# Editing a minibinder against an HK97 gp10 family phage protein

Target, a Streptomonospora HK97 gp10 family phage protein (possibly one domain of it): MRNHDRLTPSQQEALLREIGRTLVKAAPRNWDELTLECDALFDFSTTKATAVLDDGSTEQVSTPAEVAVKLGQLRAGMYSPGKGTWYKAVYRVTRPGRFKVHYSYDEEPSFPIPTHDHDFLVDSRVYPRDNDATPDWLRRRLAAALEAEAIAKANGN

Starting 65-residue minibinder: GYGFSFGMLKKGLKIMKEKPDAKELRKIFRENIKKLSEEDLKKFIEEVAKEDPELAKMLLKELKQ

Structure prediction before any mutation:
């Protein structure tokens, strides 16, 4: 069900600023650049955060659960009817606190825990896409999920 | 390392229930559950218990190991 909490650009920026502050707090003091990568579907997501330090080395940054919550709010609030929402985001912070974000609507998200085709069907029912906004990999997963659902119904599940 | 949403952690638990011999999945799950603060871990346990008490029992067993 589409809700009424579509985010304005200003509200999106506020969420991104909050995410940035949380990342900076979690980062080593000598960070020069922070990168947060997110892969997401409706009910689950993963993040990966890294810091580039002032000596050029990299270090993993811990992300509190709050970050995933705010990214979920962002993803929901960026839904556009017929166009869905993004699957992947890359968020970058540089000193003194500037940030940039890139969203991918068409790249398949990747997770360290196996996904099922049904996970994509669930997401697509919440965030529908028109046919011309549906990449081939998604079309294939949705077709497989619908077939599996039909077989399960025929068997009394 | 990854940061897992509560939904991703629940998904991991459900797969571990279906596939008890999934050793790599258990390792990944344990590594990521350890990253939760005490507050976040408590919230996660409460959320799972409210949704599925049997899954919560499994979660508590995993946390003791």
């Amino acid at each position: 069900m589409r809700n009424h909490d579509r985010l304005t650009p200003s509200q999106q920026e506020a969420l991104l600023r909050e995410i940035g502050r949380t990342l900076v707090k979690a980062a080593p003091r000598n960070w020069d650049e922070l990168t947060l990568e997110c892969d997401a579907l409706f009910d689950f997501s993963t993040t990966k955060a890294t810091a580039v330090l002032d000596d050029g080395s990299t270090e993993q940054v811990s992300t509190p659960a709050e970050v995933a919550v705010k990214l979920g709010q962002l993803r929901a609030g960026m839904y556009s009817p017929g166009k869905g929402t993004w699957y992947k985001a890359v968020y970058r912070v540089t000193r003194p606190g500037r940030f940039k974000v890139h969203y991918s609507y068409d790249e398949e998200p990747s997770f360290p825990i196996p996904t099922h085709d049904h996970d994509f069907l669930v997401d697509s029912r919440v965030y529908p896409r028109d046919n011309d906004a549906t990449p081939d990999w998604l079309r294939r997963r949705l077709a497989a999920a619908l077939e599996a659902e039909a077989i399960a119904k025929a068997n009394g599940n | 390392g990854y940061g897992f949403s509560f939904g991703m952690l629940k998904k991991g638990l459900k797969i571990m229930k279906e596939k008890p011999d999934a050793k790599e999945l258990r390792k990944i799950f344990r590594e990521n559950i350890k990253k939760l603060s005490e507050e976040d871990l408590k919230k996660f346990i409460e959320e799972v218990a409210k949704e599925d008490p049997e899954l919560a029992k499994m979660l508590l067993k995993e946390l003791k190991q």

The site on the target includes a strand running from F44 to K48, a loop from F111 to H116, and nearby Q60, A65 and D119. The binder's N-terminal loop pairs with that strand, G3 and S5 making backbone hydrogen bonds to target T47 and S45. Binder F4 and M8 pack between the target's strand and loop, K11 forms a salt bridge with target D119, and F6 and D40 rest on target A65.

All structures and outcomes here are computed, and none has been measured. Each mutant is built on the baseline, the best design so far, and its edits are kept only if it improves on that design.

## 1. F4→Y

F4→Y is predicted to diminish binding sharply. In the binder's N-terminal loop, tyrosine packs against target T46, P112 and I113 just as phenylalanine does, so the contacts do not explain the drop. The added hydroxyl may be costly to bury in this largely nonpolar spot.

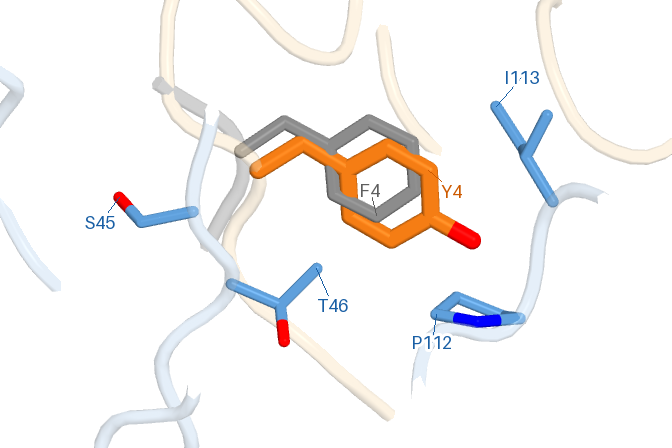
F4→Y beside target S45, T46, P112 and I113, with the old side chain in gray, the new one in orange and target residues in blue. Here and below, any dashes link polar atoms that lie close in one sampled model; the text goes by what most predictions agree on, which may be fewer bonds.

## 2. S5→I + G7→V + M8→Q

S5→I + G7→V + M8→Q is far inferior by the score, and the binder has no reliable placement. Isoleucine lacks the hydroxyl that S5 offers to the backbone of target S45. In helix 1, valine adds bulk where G7 grazes target D43 and F44, and glutamine puts a polar amide where M8 packs on target F44, T46, F111 and I113. Any of these could be responsible.

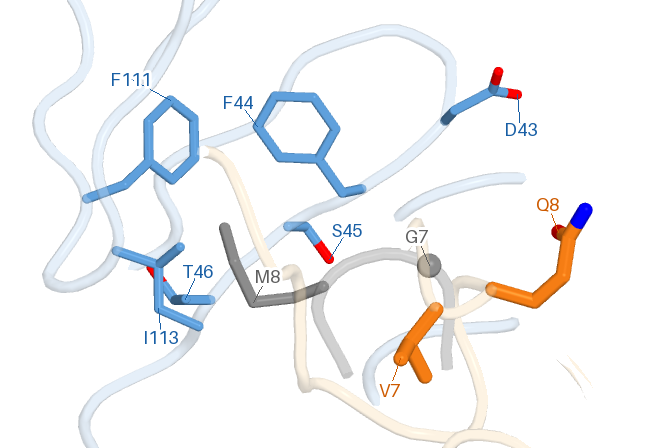
M8→Q and G7→V laid onto the baseline pose, near target D43, F44, T46, F111 and I113.

## 3. Y2→F + F4→W + D40→G

The combination Y2→F + F4→W + D40→G is computed to be strongly unfavorable. Binder residue 2 trades target P112 for K48, tryptophan keeps the partners of F4, and glycine in helix 3 gives up the hydrogen bond and packing of D40 with target A65. Binder M8 gains target P112, but G1 loses its hydrogen bond to target Q60 and K11 leaves target T115. The larger ring may shift the loop, though its effect is not isolated.

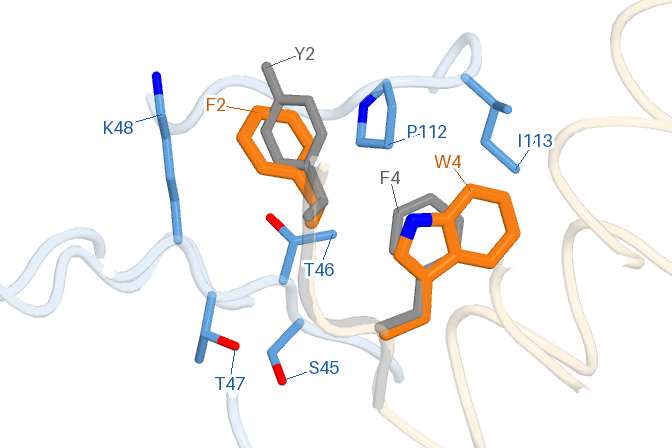
F4→W and Y2→F with target T46, K48, P112 and I113.

## 4. Y2→S + F4→E + D40→N

With Y2→S + F4→E + D40→N, predicted binding is greatly diminished and no dependable pose emerges. The binder loses both aromatic rings that lie on target P112, and the charge facing target A65 is neutralized. Glutamate in the nonpolar space of F4 is a likely problem, since burying a charge is expensive.

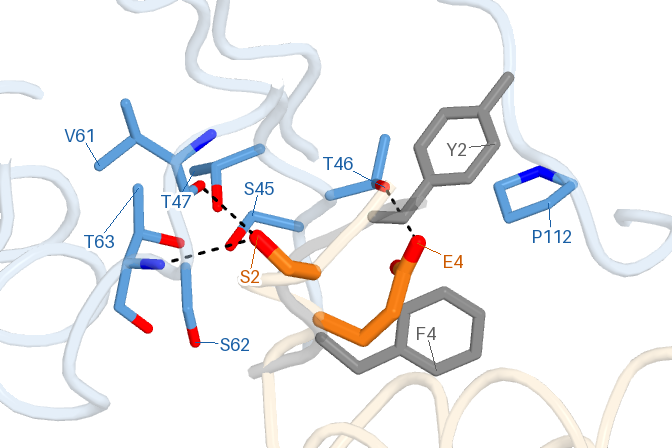
F4→E and Y2→S with target S45, T46, T47 and P112.

## 5. G3→L + F6→H + I28→W

G3→L + F6→H + I28→W is much inferior by the score, leaving the pose uncertain. Leucine adds a side chain where the binder's backbone pairs with target T47, and histidine makes the ring on target A65 more polar. Tryptophan greatly enlarges a helix 2 residue that only brushes target P112. Their separate effects are unknown.

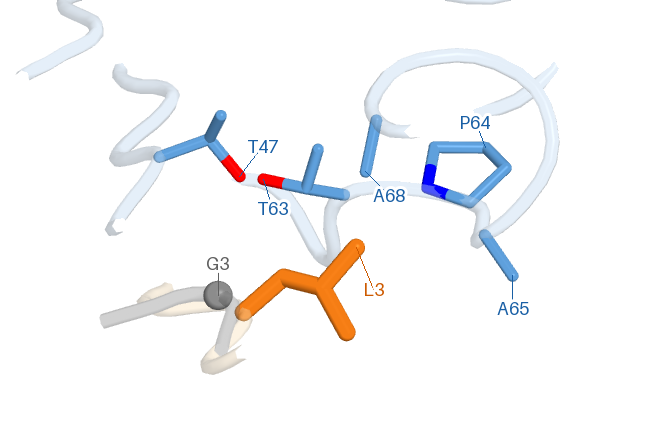
G3→L with target T47, T63, P64, A65 and A68.

## 6. F4→V

F4→V is computed to be highly unfavorable. Valine still touches target T46 but cannot reach P112 or I113, and a new contact between binder Y2 and target K48 does not compensate. Being hydrophobic is apparently not enough here: the side chain must also span the gap from the target's strand to its loop.

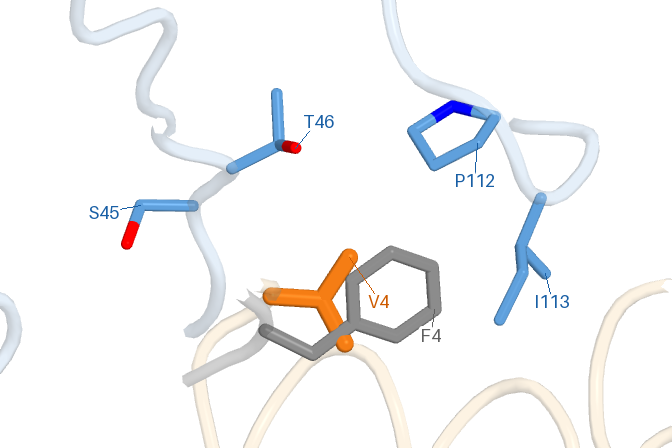
F4→V among target S45, T46, P112 and I113.

## 7. G12→L

G12→L is predicted to boost binding and becomes the baseline. Glycine in helix 1 hardly reaches target I113, whereas leucine packs against it. Binder I28 also settles onto I113, while F4 loses that contact and K11 shifts from target T115 to I113. Leucine probably helps by covering an exposed hydrophobic side chain, and it also suits a helix better than glycine does.

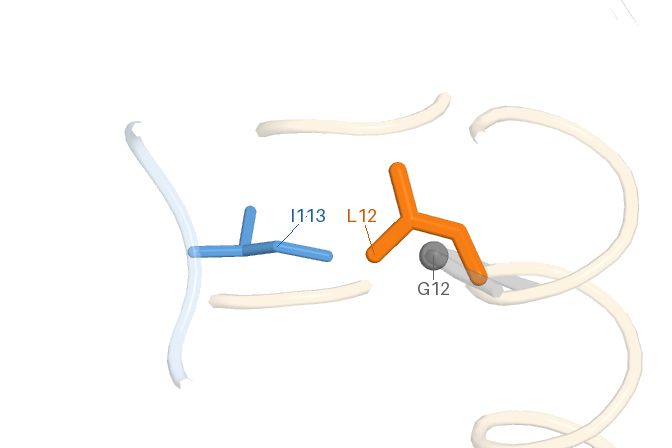
G12→L next to target I113.

## 8. M8→V + K11→A + D40→K

The mutant M8→V + K11→A + D40→K is far inferior by the score, with no trustworthy docking. Valine is probably too short to fill the place of M8 among target F44, T46, F111 and I113. Alanine cannot form the salt bridge to target D119, and lysine reverses the charge beside target A65. Three contact points change together, so the blame cannot be assigned.

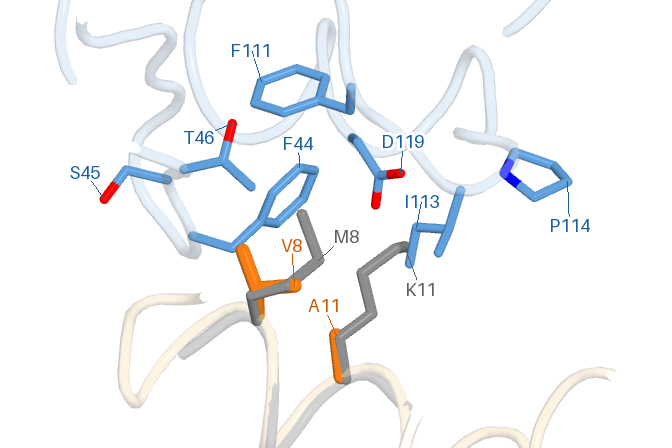
M8→V and K11→A laid onto the baseline pose, near target F44, T46, F111, I113 and D119.

## 9. S5→Y

S5→Y alone is predicted to diminish binding severely, and the model no longer places the binder with confidence. Serine sits snugly against target S45, bonding to its backbone through both main chain and side chain. Tyrosine carries its hydroxyl much farther out, and its ring probably crowds the strand pairing.

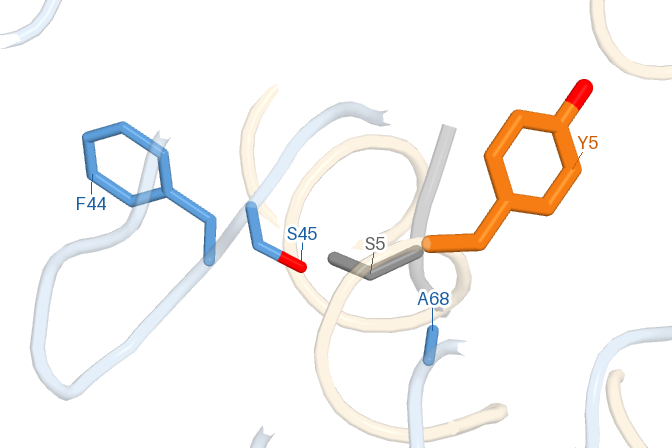
S5→Y laid onto the baseline pose, near target F44, S45 and A68.

## 10. Y2→M + L25→Y + I28→A

Y2→M + L25→Y + I28→A is computed to be unfavorable. Methionine lies on target T46 instead of P112. In helix 2, tyrosine packs on target I113 and P114, where L25 only skims P114, but alanine gives up the contact of I28 with I113. Shrinking I28 may cost more than the new ring supplies, although this mutant cannot separate them.

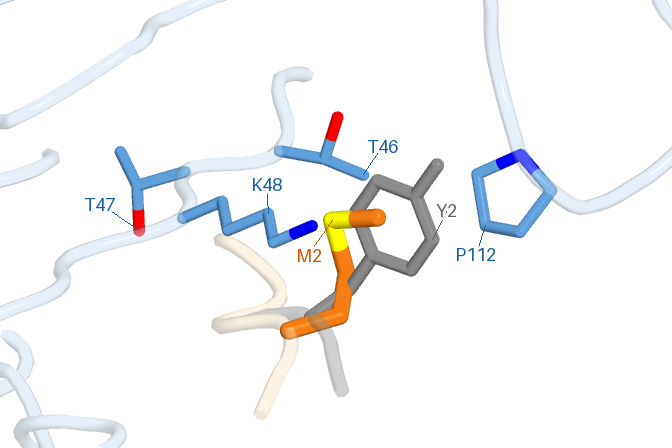
Y2→M with target T46, T47, K48 and P112.

## 11. G1→M + G3→H + F6→I

By the score, G1→M + G3→H + F6→I is greatly inferior. Binder residues 1 and 3 still make backbone hydrogen bonds to target Q60 and T47, and K11 regains target T115. The main change is at target A65: histidine now packs there, while I6 makes no lasting contact and the unedited D40 loses its hold. Histidine may displace those residues, or losing the F6 ring may loosen the patch.

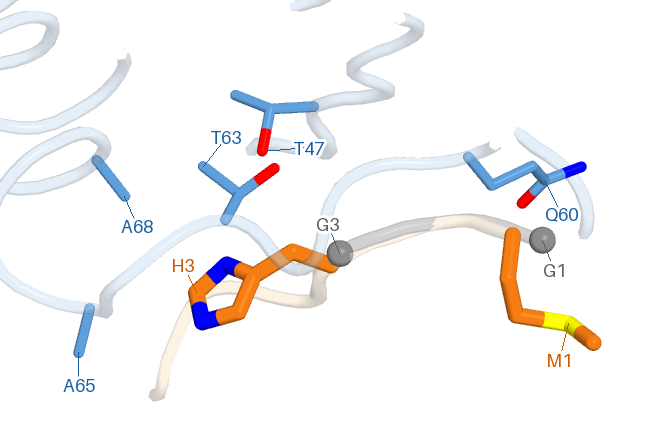
G3→H and G1→M with target T47, Q60, T63, A65 and A68.

## 12. I15→L

I15→L leaves predicted binding essentially unchanged and is not kept. Isoleucine in helix 1 has no stable contact with the target, and leucine only brushes target I113, P114 and H116. A swap between similar side chains at the rim probably buries little extra surface.

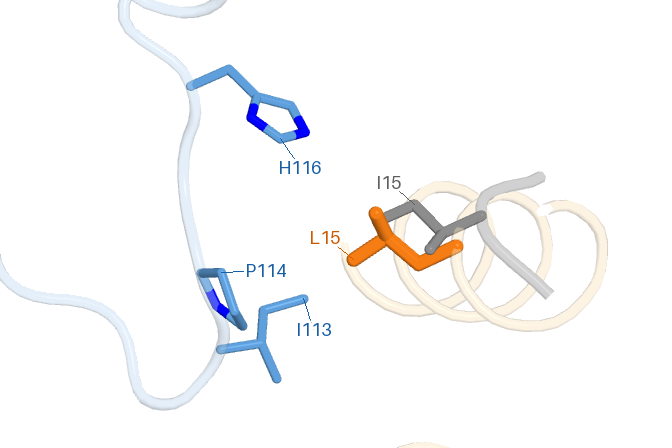
I15→L near target I113, P114 and H116.

## 13. Y2→V

Y2→V is about level by the score, so the baseline keeps Y2. Valine packs on target T46 in place of P112, and binder G3 loses a hydrogen bond to target T47 while staying paired with its backbone. The aromatic contact at position 2 therefore seems replaceable.

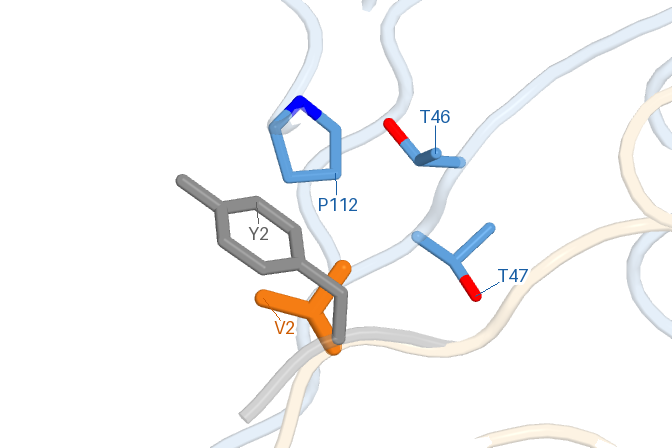
Y2→V with target T46, T47 and P112.

## 14. K11→F

K11→F is computed to be very unfavorable, and the pose becomes unreliable. Binder K11 lays its carbon chain on target F44 and I113 and ends in a salt bridge with D119. Phenylalanine could supply the packing but offers the carboxylate nothing, which suggests that this position needs a polar tip.

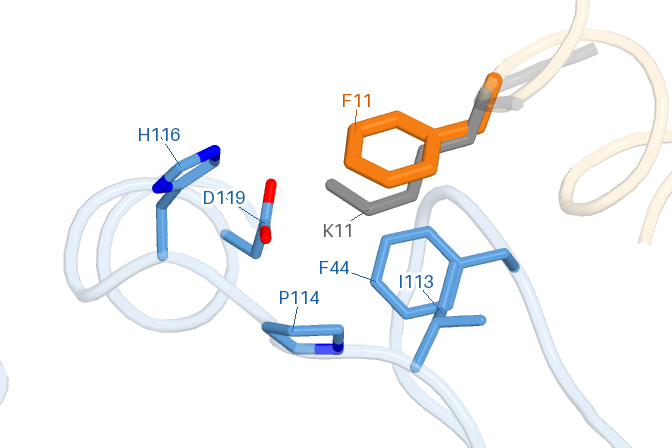
K11→F with target F44, I113, P114, H116 and D119.

## 15. D40→G

On its own, D40→G is predicted to diminish binding. Glycine loses both the packing on target A65 and the hydrogen bond to its backbone, and binder F6 comes away from A65 too. The aspartate appears to secure this edge of the interface, and glycine may also loosen helix 3.

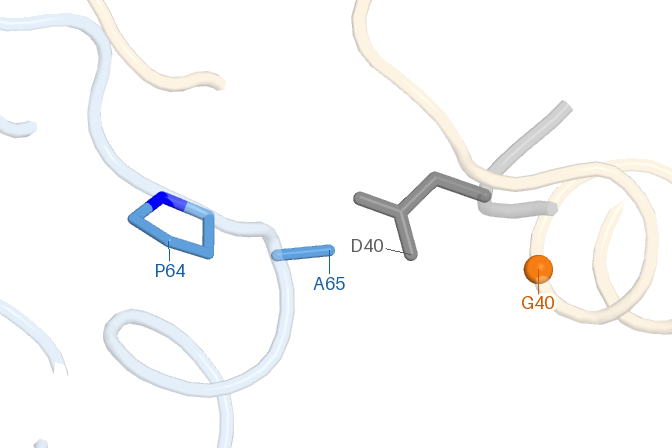
D40→G beside target P64 and A65.

## 16. F4→L + G7→L + I28→P

F4→L + G7→L + I28→P is far inferior by the score and yields no convincing pose. The binder loses the flat ring on target T46 and P112 and gains bulk close to target D43 and F44. Proline replaces a residue that packs on target I113 and may kink helix 2. Each is a plausible cause.

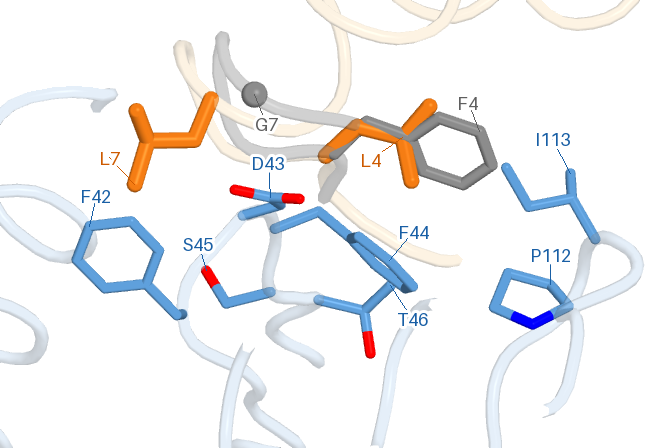
F4→L and G7→L with target D43, F44, T46, P112 and I113.

## 17. G3→M + L9→M + K11→Y

G3→M + L9→M + K11→Y is computed to be favorable, and all three edits enter the baseline. Tyrosine keeps the packing on target F44 and I113 and replaces the salt bridge with packing and a hydrogen bond to D119. Binder M3 preserves the backbone pairing with target T47, though another hydrogen bond to it is lost, and F4 regains target I113. Like L9, M9 makes no steady target contact.

The contrast with K11→F suggests that the hydroxyl satisfies D119 where a bare ring cannot. Tyrosine is not tested alone, however, so the gain belongs to the set.

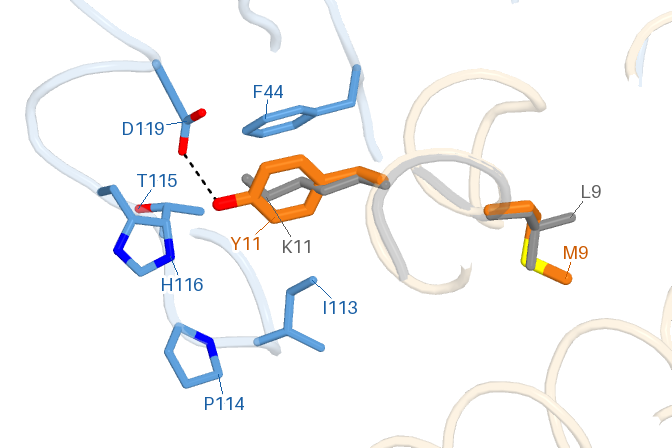
K11→Y and L9→M with target F44, I113, T115, H116 and D119.

## 18. K14→R + I15→L + N32→Q

K14→R + I15→L + N32→Q is superior by the score and is carried forward. Binder positions 14 in helix 1 and 32 in helix 2 have no persistent target contact before or after. L15 again grazes target I113, P114 and H116, and binder Y11 gains packing on target T115. Since I15→L is neutral on the earlier baseline, the benefit may come from the combination or from steadier helices, but the contacts leave it largely unexplained.

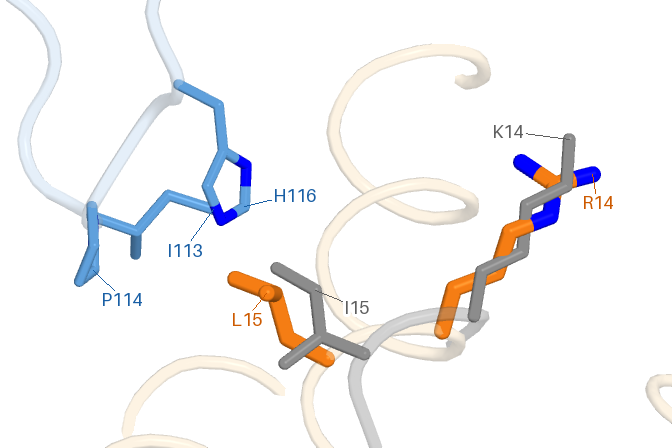
I15→L and K14→R with target I113, P114 and H116.

## The resulting design

Mutant 18 is the best design overall: GYMFSFGMMKYLLRLMKEKPDAKELRKIFREQIKKLSEEDLKKFIEEVAKEDPELAKMLLKELKQ

It carries G3→M + L9→M + K11→Y + G12→L + K14→R + I15→L + N32→Q and is far superior to the start by the score. Its interface is modelled with confidence, with binder Y11 hydrogen bonding to both H116 and D119 of the target.

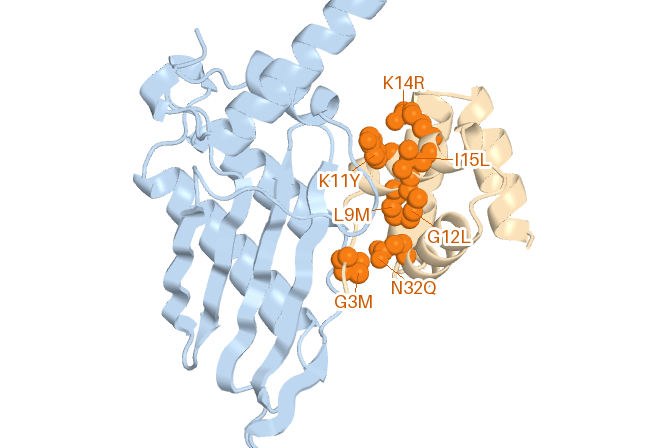
The whole final complex, with the target in pale blue, the binder in pale orange and side chains that differ from the start as orange spheres.

## What this target wants from a binder

The predictions favor a binder loop that pairs with the target's strand at S45 and T47, with a small serine at binder position 5 and phenylalanine at position 4 bridging to target P112 and I113. Position 2 tolerates valine, and position 3 can accommodate methionine.

They also favor hydrophobic cover around target F44, F111 and I113, supplied by binder M8, L12 and I28, although of these only L12 is tested in isolation. Position 11 does best with a side chain that packs along its length and presents a hydrogen bond donor to target D119, as lysine and tyrosine do. Binder D40, alongside F6, holds the edge at target A65.

The changes to avoid, on these predictions, are a shorter or hydroxylated side chain at position 4, a bulky ring at 5, a purely nonpolar ring at 11 and glycine at 40. Replacing F6, M8 or I28, or enlarging G7, also fares poorly, but the evidence there comes only from combined edits.